# A Nanobody Against a Thioesterase Domain: Residue-by-Residue Changes at a Helix–Loop Epitope

## The starting design and its footing

The target was a thioesterase domain-containing protein from unclassified Elusimicrobiota. Thioesterases as a class hydrolyse thioester bonds.

Target sequence: MRRGGVPKSAAIPDKSLFKVRVPIQVRFRDTDAMGHINNAVYLSYLELARVRYFAAVADFKDHRDISFILARVEIDYRSPALLTDDLAVYIRTQSLGGAKFISEYLVLEEKTQRVVVTAETVQVCYDYERSAVTRLSPDLRAKIEALEGRKF

The binder was a nanobody, a single antibody domain that contacts its partner mainly through three loops, CDR1, CDR2 and CDR3.

Starting binder sequence: DVQLVESGGGSVQAGGSLRLSCAASGRDFFIAGMAWFRQAPGKEREFVVAIYLILGRTSYADSVKGRFTISVDNAKDTVYLQMNSLKPEDTAVYYCAARAVSYETFSIKYYWGLGTQVTVSS

The predicted pose of the binder on its target:
């Protein structure tokens, strides 16, 4: 189905939907010549948030390194941010399949609650030794569902 | 890389107490969780307790609930295991483990200490 016209920005999600907050240490090297955080750098903040999200919910029984392939990013730059801003990434699971899942992000400036970025990513669990898609473990899936208060 | 150094092991009579420490050091990581495992001679390594630092949750093996307490000193990057009401079956090498996020590769890595001996005599 083809969408016509200028794409509509996604609605800003309610902060209360998010259980996981990831503080960001903004570095001087993150900023461009205009003093704003470079648009590409936000992708690294989202990646850190994904890894810390799964580090938060996984237990020590599953001691293998967790690997994902990022398949798609949708990102809206709502306002610029500066080196002196106090940024945090709020992350939740929007959709959780067997191997494919969608994460939702809200990046806030914490002093003012200004919305800096909203985003979604699609990622796939991957086994590099087999060069193949793999499934989330049942234990990890259950912990994500418990955290989010939803079955997917 | 993360290095984990355990201390506080030793010998104690049944009913006694010990406090283990695990100090984490290294560069370019964020520690997302810390845990203690133990291994008695001739047995597989078993989970004892974990603390999950992002959400502030703890998890204890049933065999140690009510007797062991995990705590963290954020200022020193150190986790402690207070072991009370020790029993001879608690005798084991106790290993500290960490689950860390590498800032360099954005991956989750698991690190283990070398272990500290706990011996509980009847």
């Amino acid at each position: 189905m083809r969408r016509g016209g200028v794409p509509k920005s996604a609605a800003i999600p309610d902060k209360s939907l998010f259980k996981v907050r990831v503080p960001i240490q903004v570095r001087f090297r993150d900023t461009d010549a205009m003093g704003h955080i470079n648009n590409a750098v936000y992708l690294s903040y989202l990646e850190l948030a994904r890894v810390r999200y799964f580090a938060a919910v996984a237990d020590f029984k599953d001691h293998r390194d967790i690997s994902f392939i990022l398949a798609r990013v949708e990102i809206d730059y709502r306002s610029p941010a500066l080196l002196t801003d106090d940024l945090a990434v709020y992350i939740r699971t929007q959709s959780l399949g067997g191997a494919k899942f969608i994460s939702e992000y809200l990046v806030l400036e914490e002093k003012t609650q200004r919305v800096v970025v909203t985003a979604e990513t699609v990622q796939v669990c991957y086994d590099y030794e087999r060069s193949a898609v793999t499934r989330l473990s049942p234990d990890l899936r259950a912990k994500i569902e418990a955290l989010e208060g939803r079955k997917f | 890389d993360v290095q984990l150094v355990e201390s506080g092991g030793g010998s104690v009579q049944a009913g006694g107490s010990l406090r283990l420490s695990c100090a984490a050091s290294g560069r370019d990581f964020f520690i997302a969780g810390m845990a203690w495992f133990r291994q008695a001679p001739g047995k597989e390594r078993e989970f004892v307790v974990a603390i999950y630092l992002i959400l502030g949750r703890t998890s204890y093996a049933d065999s140690v609930k009510g007797r062991f307490t995990i705590s963290v000193d954020n200022a020193k990057d150190t986790v402690y295991l207070q072991m009370n009401s020790l029993k001879p079956e608690d005798t084991a090498v106790y290993y500290c483990a960490a689950r860390a996020v590498s800032y360099e590769t954005f991956s989750i890595k698991y690190y283990w200490g070398l272990g500290t001996q706990v011996t509980v005599s009847s």

Both chains are numbered sequentially from their first residue. Structures and outcomes alike were computed, not measured, and whether any of these designs really binds is unknown.

In the starting model, the nanobody sat across a target helix and the loop that follows it. Binder Phe30 (CDR1) and Ile54 and Leu55 (CDR2) covered target Arg52, Ala55 and Ala56. Binder Ala35, Phe37, Ala50, Tyr52 and Tyr110 gathered around target Phe60. From CDR3, Arg99 hydrogen-bonded through its side chain to the target backbone at Ala55, Ala58 and Asp59, while Val101, Phe106 and Ile108 lay against the helix.

Each variant below was compared with the parent, meaning the best design so far, and replaced it only if predicted to bind better.

## Ile54Val + Leu55His + Phe106Asn

Following Ile54Val + Leu55His + Phe106Asn, binding to the target was predicted to be reduced, and the parent was kept. In the parent, Ile54 touched target Arg52, Ala55 and Ala56, Leu55 touched Ala56, and Phe106 lay on Ser44, Glu47 and Leu48. The variant could not be placed reliably, so its new contacts are unknown. Replacing greasy side chains with polar ones at 55 and 106 may have cost apolar packing, but the three mutations cannot be separated.

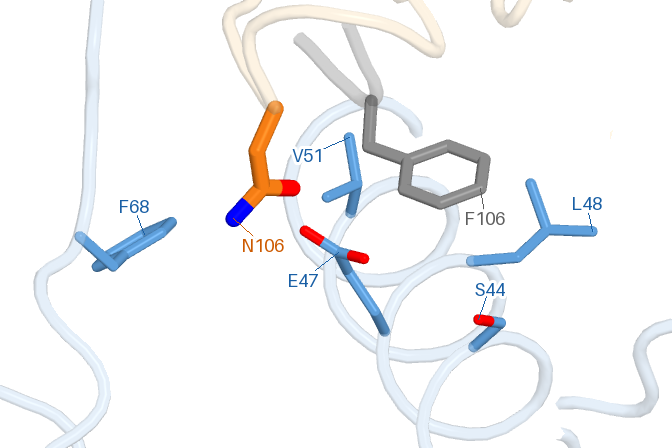
Phe106Asn in close-up, with the old side chain in gray, the new one in orange and target residues, including Ser44, Glu47, Leu48 and Val51, in blue. Dashes in these pictures mark polar contacts in a single prediction; the description keeps to bonds found in a majority of the models.

## Tyr52Leu + Leu55Val + Arg57Tyr

It seems that Tyr52Leu + Leu55Val + Arg57Tyr, when placed in the parent, was unfavorable to predicted binding; the parent stayed. Tyr52 had rested on target Asp59 and Phe60, Leu55 on Ala56, while Arg57 made only fleeting contact with Ala56 and Val57. No dependable model of the new interface emerged. The shorter valine at 55 may have reached Ala56 less well, though the blame cannot be assigned within the trio.

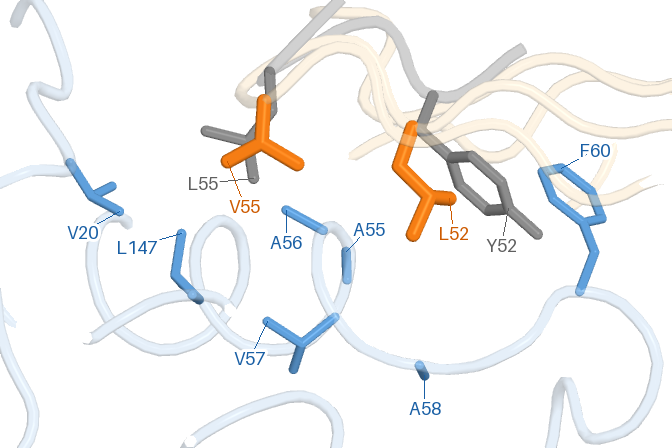
Tyr52Leu and Leu55Val in close-up, near target Ala55, Ala56, Asp-loop neighbor Ala58, Phe60 and Leu147.

## Tyr52Val + Arg57Gln + Phe106Leu

When it came to Tyr52Val + Arg57Gln + Phe106Leu, predicted binding got worse, and the parent was retained. Here Tyr52 gave up its place on target Asp59 and Phe60, and Phe106 its place on Ser44, Glu47 and Leu48; Arg57 had contributed little. The modelled position of this variant was too uncertain to read contacts from. Leucine is apolar but lacks an aromatic ring, which may have mattered at 106, although the other two mutations could equally have contributed.

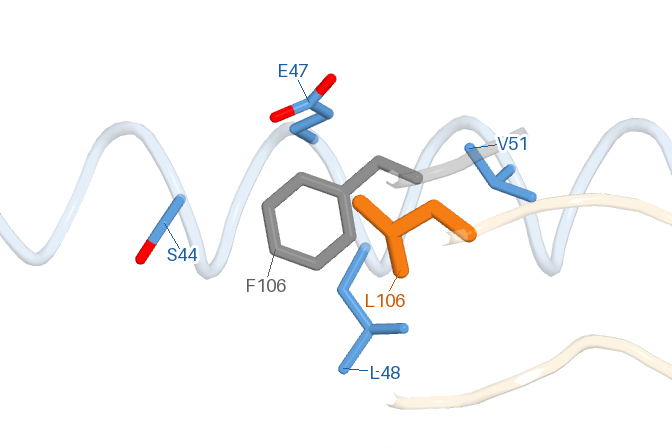
Phe106Leu in close-up, facing target Ser44, Glu47, Leu48 and Val51.

## Arg57Met + Phe106Arg + Ile108Arg

Following Arg57Met + Phe106Arg + Ile108Arg, binding was predicted to be weaker, so the parent remained in place. Ile108 had packed against target Val51, Phe54 and Ala55, a largely apolar surface, and Phe106 against Ser44, Glu47 and Leu48. The variant's own contacts could not be established with confidence. Two arginines in place of apolar CDR3 residues plausibly put charge where the target offers mostly grease, but the share of each mutation is unresolved.

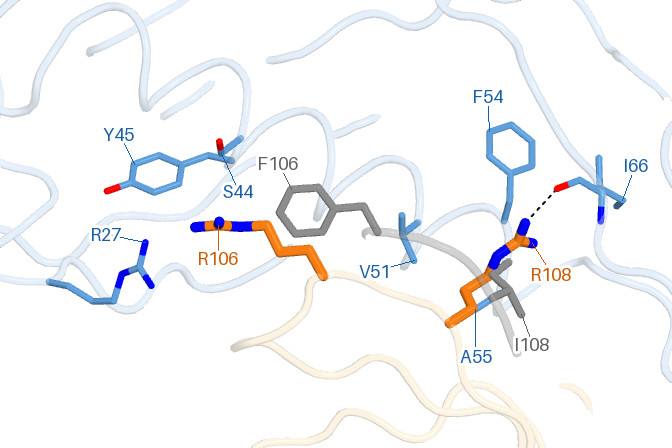
Ile108Arg and Phe106Arg in close-up, with target Ser44, Val51, Phe54, Ala55 and Ile66 among the residues drawn.

## Tyr52Asp

It seems that Tyr52Asp, when placed in the parent, was inconsequential for predicted binding, and the parent was not replaced. The tyrosine's packing on target Asp59 and Phe60 disappeared, leaving the aspartate only grazing Ala56. Arg99 also lost its hydrogen bond to the backbone of Asp59. Meanwhile Val101 gained Ala55, Tyr103 gained Val51 and Thr105 gained Tyr128. These new CDR3 contacts may have offset the losses.

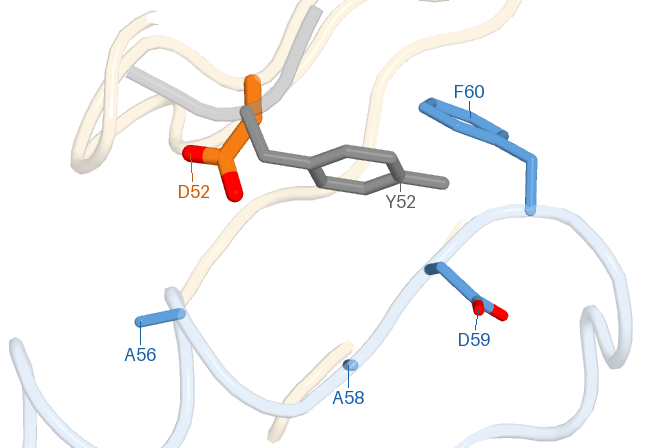
Tyr52Asp in close-up, beside target Ala56, Ala58, Asp59 and Phe60.

## Ile108Val

When it came to Ile108Val, predicted binding got worse, and the parent was carried forward unchanged. In the parent, Ile108 filled a patch formed by target Val51, Phe54 and Ala55. Valine keeps the apolar character but is one methylene shorter, so poorer filling of that patch is a reasonable inference. It remains tentative, because the variant's pose was not modelled with confidence.

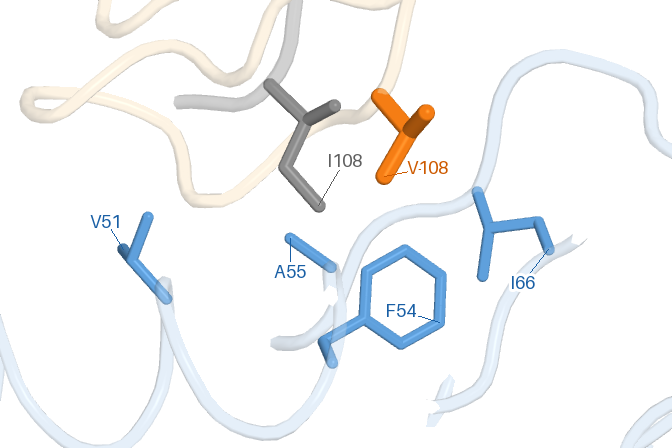
Ile108Val in close-up, against target Val51, Phe54, Ala55 and Ile66.

## Ser107Asn

Following Ser107Asn, binding to the target was predicted to be reduced; the parent held its place. Ser107 had made only marginal contact with target Val51, in the middle of CDR3 between Phe106 and Ile108. Asparagine is also polar but bulkier, and that extra size may have been hard to accommodate here. With no reliable placement for the variant, the contacts themselves cannot confirm this.

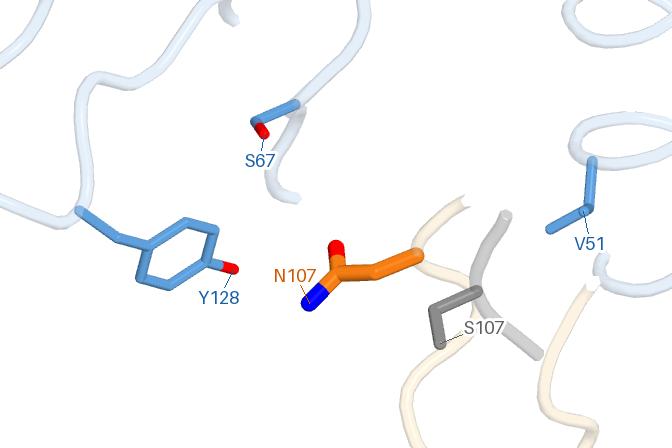
Ser107Asn in close-up, near target Val51, Ser67 and Tyr128.

## Gly33Glu + Arg99Trp + Phe106Arg

It seems that Gly33Glu + Arg99Trp + Phe106Arg, when placed in the parent, was unfavorable to predicted binding, and the parent stayed. Arg99 had been a central anchor, its side chain hydrogen-bonding to the target backbone at Ala55, Ala58 and Asp59 while packing on Ala55, Ala58 and Phe60. Gly33 had merely brushed Phe60, and Phe106 had covered Ser44, Glu47 and Leu48. The new pose was unreliable. Tryptophan cannot reproduce arginine's charge or its several hydrogen bonds, a likely but unisolated contribution.

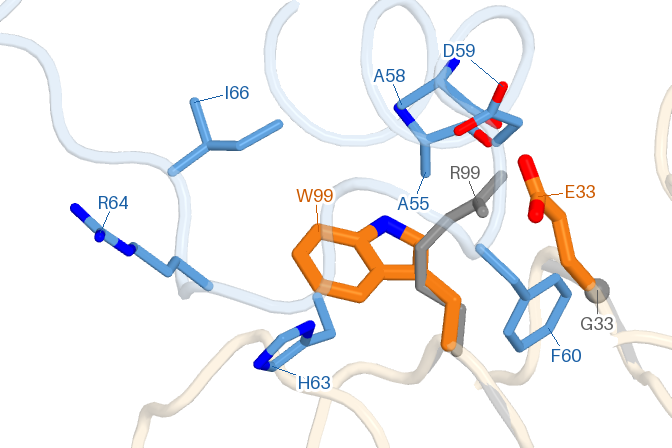
Arg99Trp and Gly33Glu in close-up, with the variant laid onto the earlier design's pose, near target Ala55, Ala58, Asp59, Phe60 and His63.

## Tyr110Ile

When it came to Tyr110Ile, predicted binding got better, and this variant became the new parent. Tyr110 had packed on target Phe60 and His63; Ile110 kept only His63. Around it, Arg99 exchanged its hydrogen bonds to the backbone of Ala55 and Ala58 for one to the backbone of Asp62, and Ile108 formed a backbone-to-backbone hydrogen bond with target Ile66. Tyr52 lost Asp59. The smaller, non-aromatic side chain may have allowed CDR3 to settle more favorably.

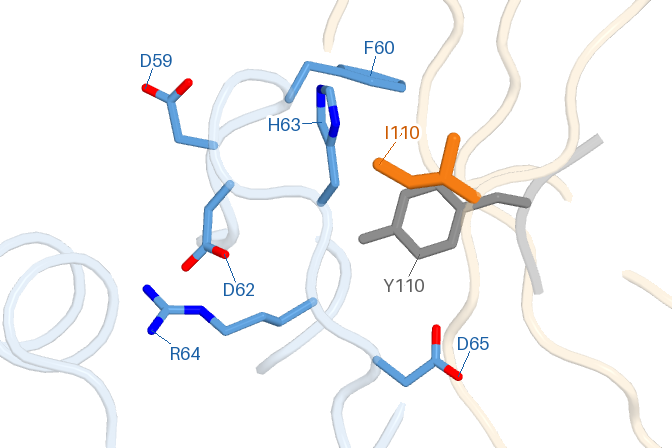
Tyr110Ile in close-up, near target Asp59, Phe60, Asp62, His63, Arg64 and Asp65.

## Glu104Arg

Following Glu104Arg, binding to the target was predicted to be greatly enhanced, and the variant became the parent. Yet neither Glu104 nor Arg104 had a lasting contact with the target. Elsewhere, Phe30 gained target Val51 and Ala55, and Tyr52 regained Asp59, while Ile54 lost Arg52, Leu55 lost Ala56 and Arg99 lost Ala58. This mixed exchange does not explain so large an effect. The reversal from negative to positive charge might have acted at a distance, but that is conjecture.

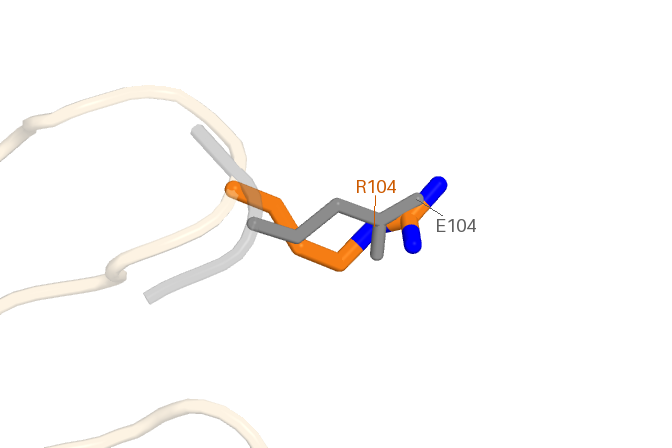
Glu104Arg in close-up, with the old binder laid onto the new pose and no target residue close enough to be drawn.

## Phe30Tyr

It seems that Phe30Tyr, when placed in the parent, was inconsequential for predicted binding, so the parent was kept. Both side chains packed on target Val51, Arg52 and Ala55, and the tyrosine added a hydrogen bond to Arg52. The aromatic ring was preserved, which fits the unchanged outcome; the extra polar contact brought no clear predicted benefit, perhaps because its gain was balanced by the cost of burying a hydroxyl group.

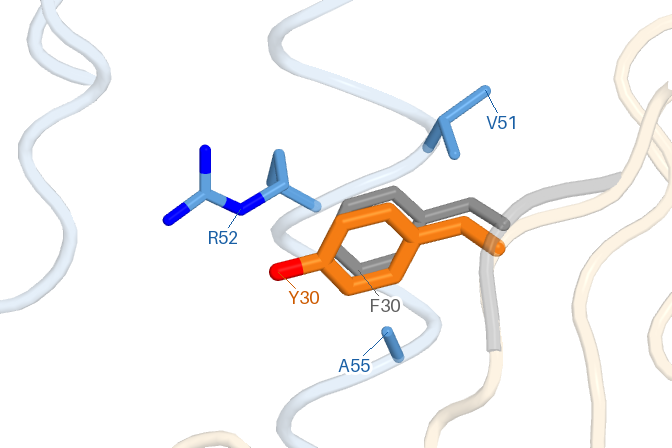
Phe30Tyr in close-up, on target Val51, Arg52 and Ala55.

## Tyr103Asp

When it came to Tyr103Asp, predicted binding got far worse, and the parent was retained. Tyr103 had packed on target Leu48 and Val51. Asp103 instead formed a salt bridge with target Arg52, but the whole binder shifted: Phe30 lost Val51 and Ala55, and Ile54 lost Ala55, despite new contacts such as Leu55 with Leu147. One salt bridge apparently did not repay the apolar packing given up.

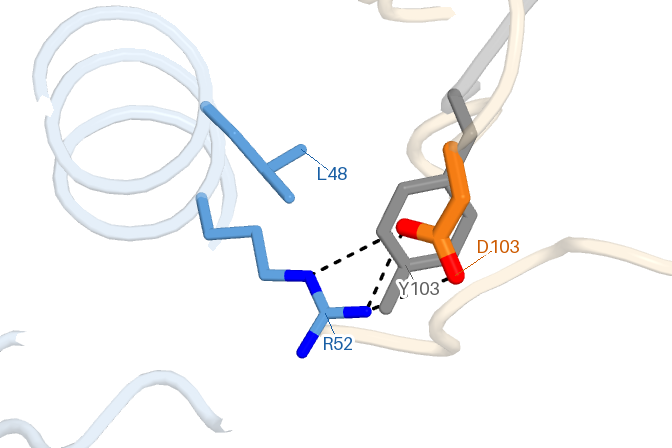
Tyr103Asp in close-up, with the old binder laid onto the new pose, near target Leu48 and Arg52.

## Ala35Leu

Following Ala35Leu, binding to the target was predicted to be reduced, and the parent stayed. Ala35 had packed on target Phe60, but Leu35 held no stable contact. Phe37 and Ala50 also lost Phe60, and Tyr52 lost its hydrogen bond to that residue's backbone. Arg57 gained a salt bridge with Asp59, and Arg99 a hydrogen bond to the backbone of Ala58. The larger leucine probably crowded the small space around Phe60.

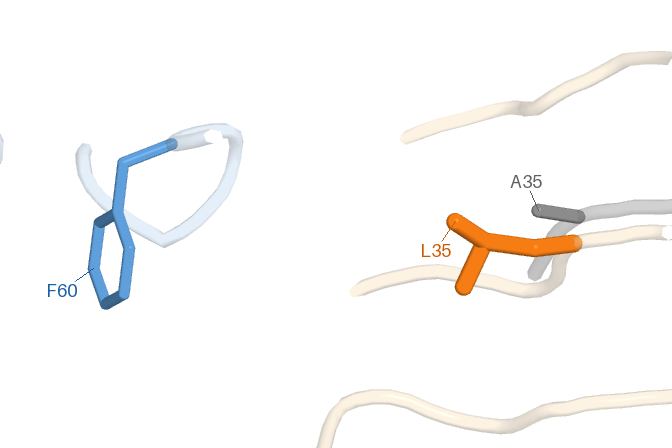
Ala35Leu in close-up, beside target Phe60.

## Ile54Leu + Tyr103Asp + Phe106Ser

It seems that Ile54Leu + Tyr103Asp + Phe106Ser, when placed in the parent, was highly unfavorable to predicted binding; the parent was kept. Leu54 retained target Ala56 but lost Ala55. Asp103 had no lasting partner, where Tyr103 had packed on Leu48 and Val51. Phe106 had packed on Arg50, Val51, Phe54 and Phe68, with a backbone-to-backbone hydrogen bond to Phe68; Ser106 only skimmed the surface. Tyr103Asp alone had already been strongly harmful in prediction, so it may account for much of the loss.

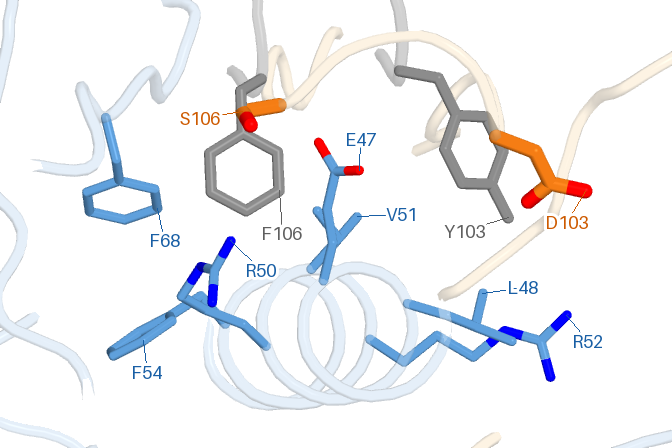
Phe106Ser and Tyr103Asp in close-up, with target Leu48, Val51, Arg52, Phe54 and Phe68 among the residues drawn.

## Ala98Phe

When it came to Ala98Phe, predicted binding stayed where it was, and so did the parent. Ala98 had lightly touched target Phe60, and the much larger phenylalanine did no more. The only recorded loss was the backbone-to-backbone hydrogen bond between Phe106 and target Phe68. Position 98 probably lay far enough to the side for added bulk to matter little.

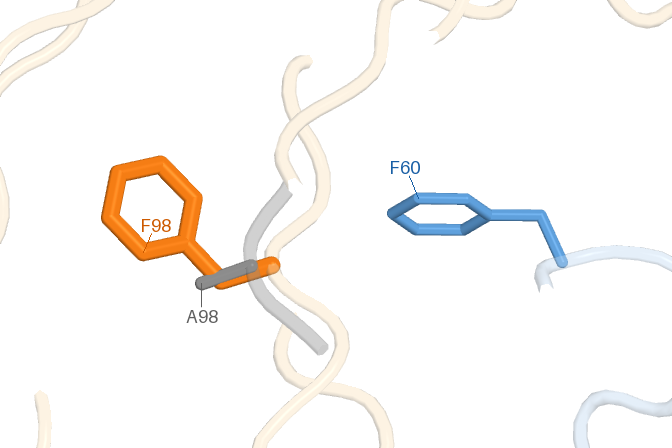
Ala98Phe in close-up, near target Phe60.

## Ala50Ile

Following Ala50Ile, binding to the target was predicted to be greatly reduced, and the parent was retained. Ile50 still packed on target Phe60, as Ala50 had. However, Phe37 lost His63, and Tyr52 lost both its packing on Asp59 and its hydrogen bond to the backbone of Phe60. The added bulk probably disturbed these neighbors, at a cost its own contact did not recover.

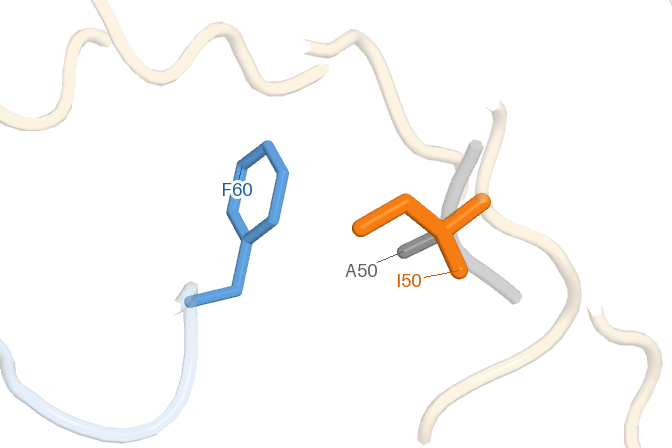
Ala50Ile in close-up, against target Phe60.

## Val101Phe

It seems that Val101Phe, when placed in the parent, was inconsequential for predicted binding, and the parent was not replaced. Val101 had spanned target Val51, Phe54 and Ala55; Phe101 kept only Val51. Leu55 gained Ala56, Phe106 gained Glu47 and Ile108 gained Ala55, while Phe37 lost His63, Tyr52 lost its hydrogen bond to the backbone of Phe60 and Arg99 lost Asp59. The apolar character was preserved, and gains and losses may have roughly canceled.

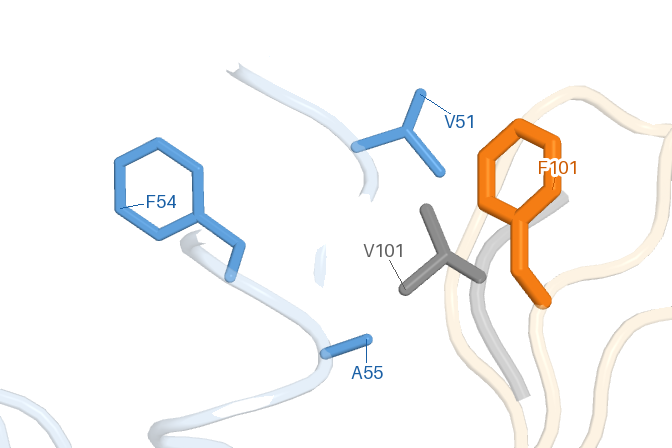
Val101Phe in close-up, facing target Val51, Phe54 and Ala55.

## Arg57Phe + Tyr103Thr + Ile110Met

When it came to Arg57Phe + Tyr103Thr + Ile110Met, predicted binding got better, and the variant replaced the parent. Phe57, like Arg57, had no stable target contact. Thr103 kept Val51 but gave up Leu48, and Met110 retained both Phe60 and His63. Leu55 gained Leu147 and Phe106 gained Glu47, while Phe106 lost Arg50, Phe54 and Phe68 packing. Methionine's flexible, apolar side chain may have suited position 110, but no single mutation can claim the improvement.

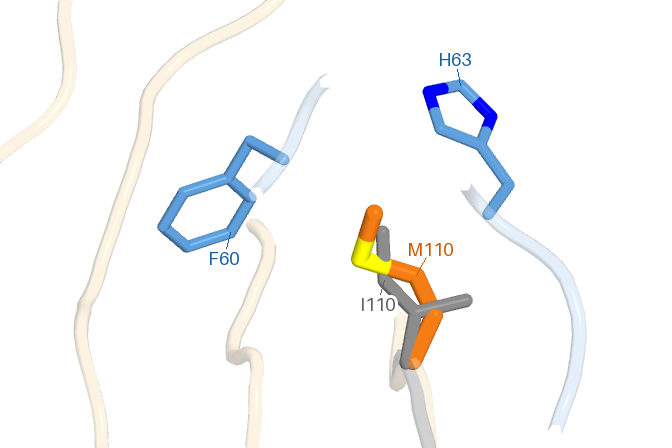
Ile110Met in close-up, on target Phe60 and His63.

## The final design

The last variant was the best overall, and was predicted to bind far better than the starting design. It carried Arg57Phe, Tyr103Thr, Glu104Arg and Tyr110Met relative to the start.

Final binder sequence: DVQLVESGGGSVQAGGSLRLSCAASGRDFFIAGMAWFRQAPGKEREFVVAIYLILGFTSYADSVKGRFTISVDNAKDTVYLQMNSLKPEDTAVYYCAARAVSTRTFSIKMYWGLGTQVTVSS

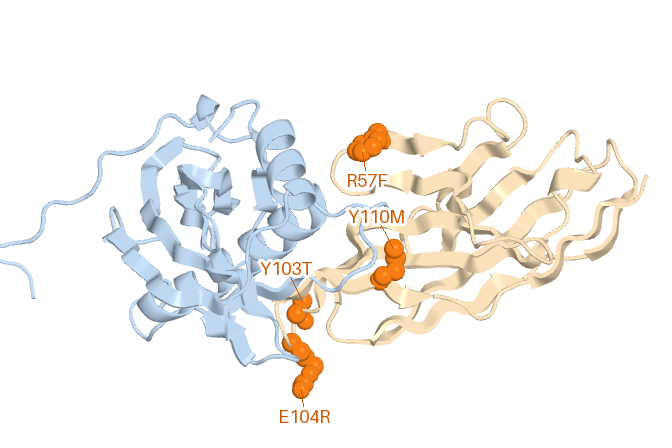
The whole final complex, with the target in pale blue, the binder in pale orange and the side chains that differ from the start as orange spheres.

## What this target wants from a binder

The predictions favored an apolar CDR3 surface against the target helix and adjoining strand, framed by a few precise polar contacts. Position 108 wanted the full size of isoleucine: valine alone was predicted to be worse, and arginine failed in company. In the final model, Ile108 covered Phe54, Ala58, Ile66 and Phe68. Phenylalanine at 106 was also favored, with the caveat that all its replacements came alongside other mutations.

Around target Phe60, small residues were preferred. Leucine at 35 and isoleucine at 50 were each predicted to hurt, so bulk there is best avoided. At 110, isoleucine was predicted to improve on tyrosine; methionine also appeared in a better design, but its own effect was not isolated.

An arginine at 99 looked valuable: in the final model its side chain hydrogen-bonded to the backbone of Asp59, Asp62 and Arg64. Its only replacement, tryptophan, came within a losing trio. Serine at 107 was preferred to asparagine, and finally hydrogen-bonded to target Ser67. Lys109, never varied, paired with target Asp65.

Some positions were forgiving. Phe30 accepted tyrosine, Val101 accepted phenylalanine and Ala98 accepted phenylalanine with little predicted change. Tyr52 accepted aspartate alone, though its leucine and valine versions sat in losing combinations. At 103, aspartate is best avoided even though it could pair with Arg52; threonine was compatible with a better design. Finally, arginine was strongly favored over glutamate at 104 despite touching nothing, a reminder that a contact list does not capture everything that shapes a predicted interface.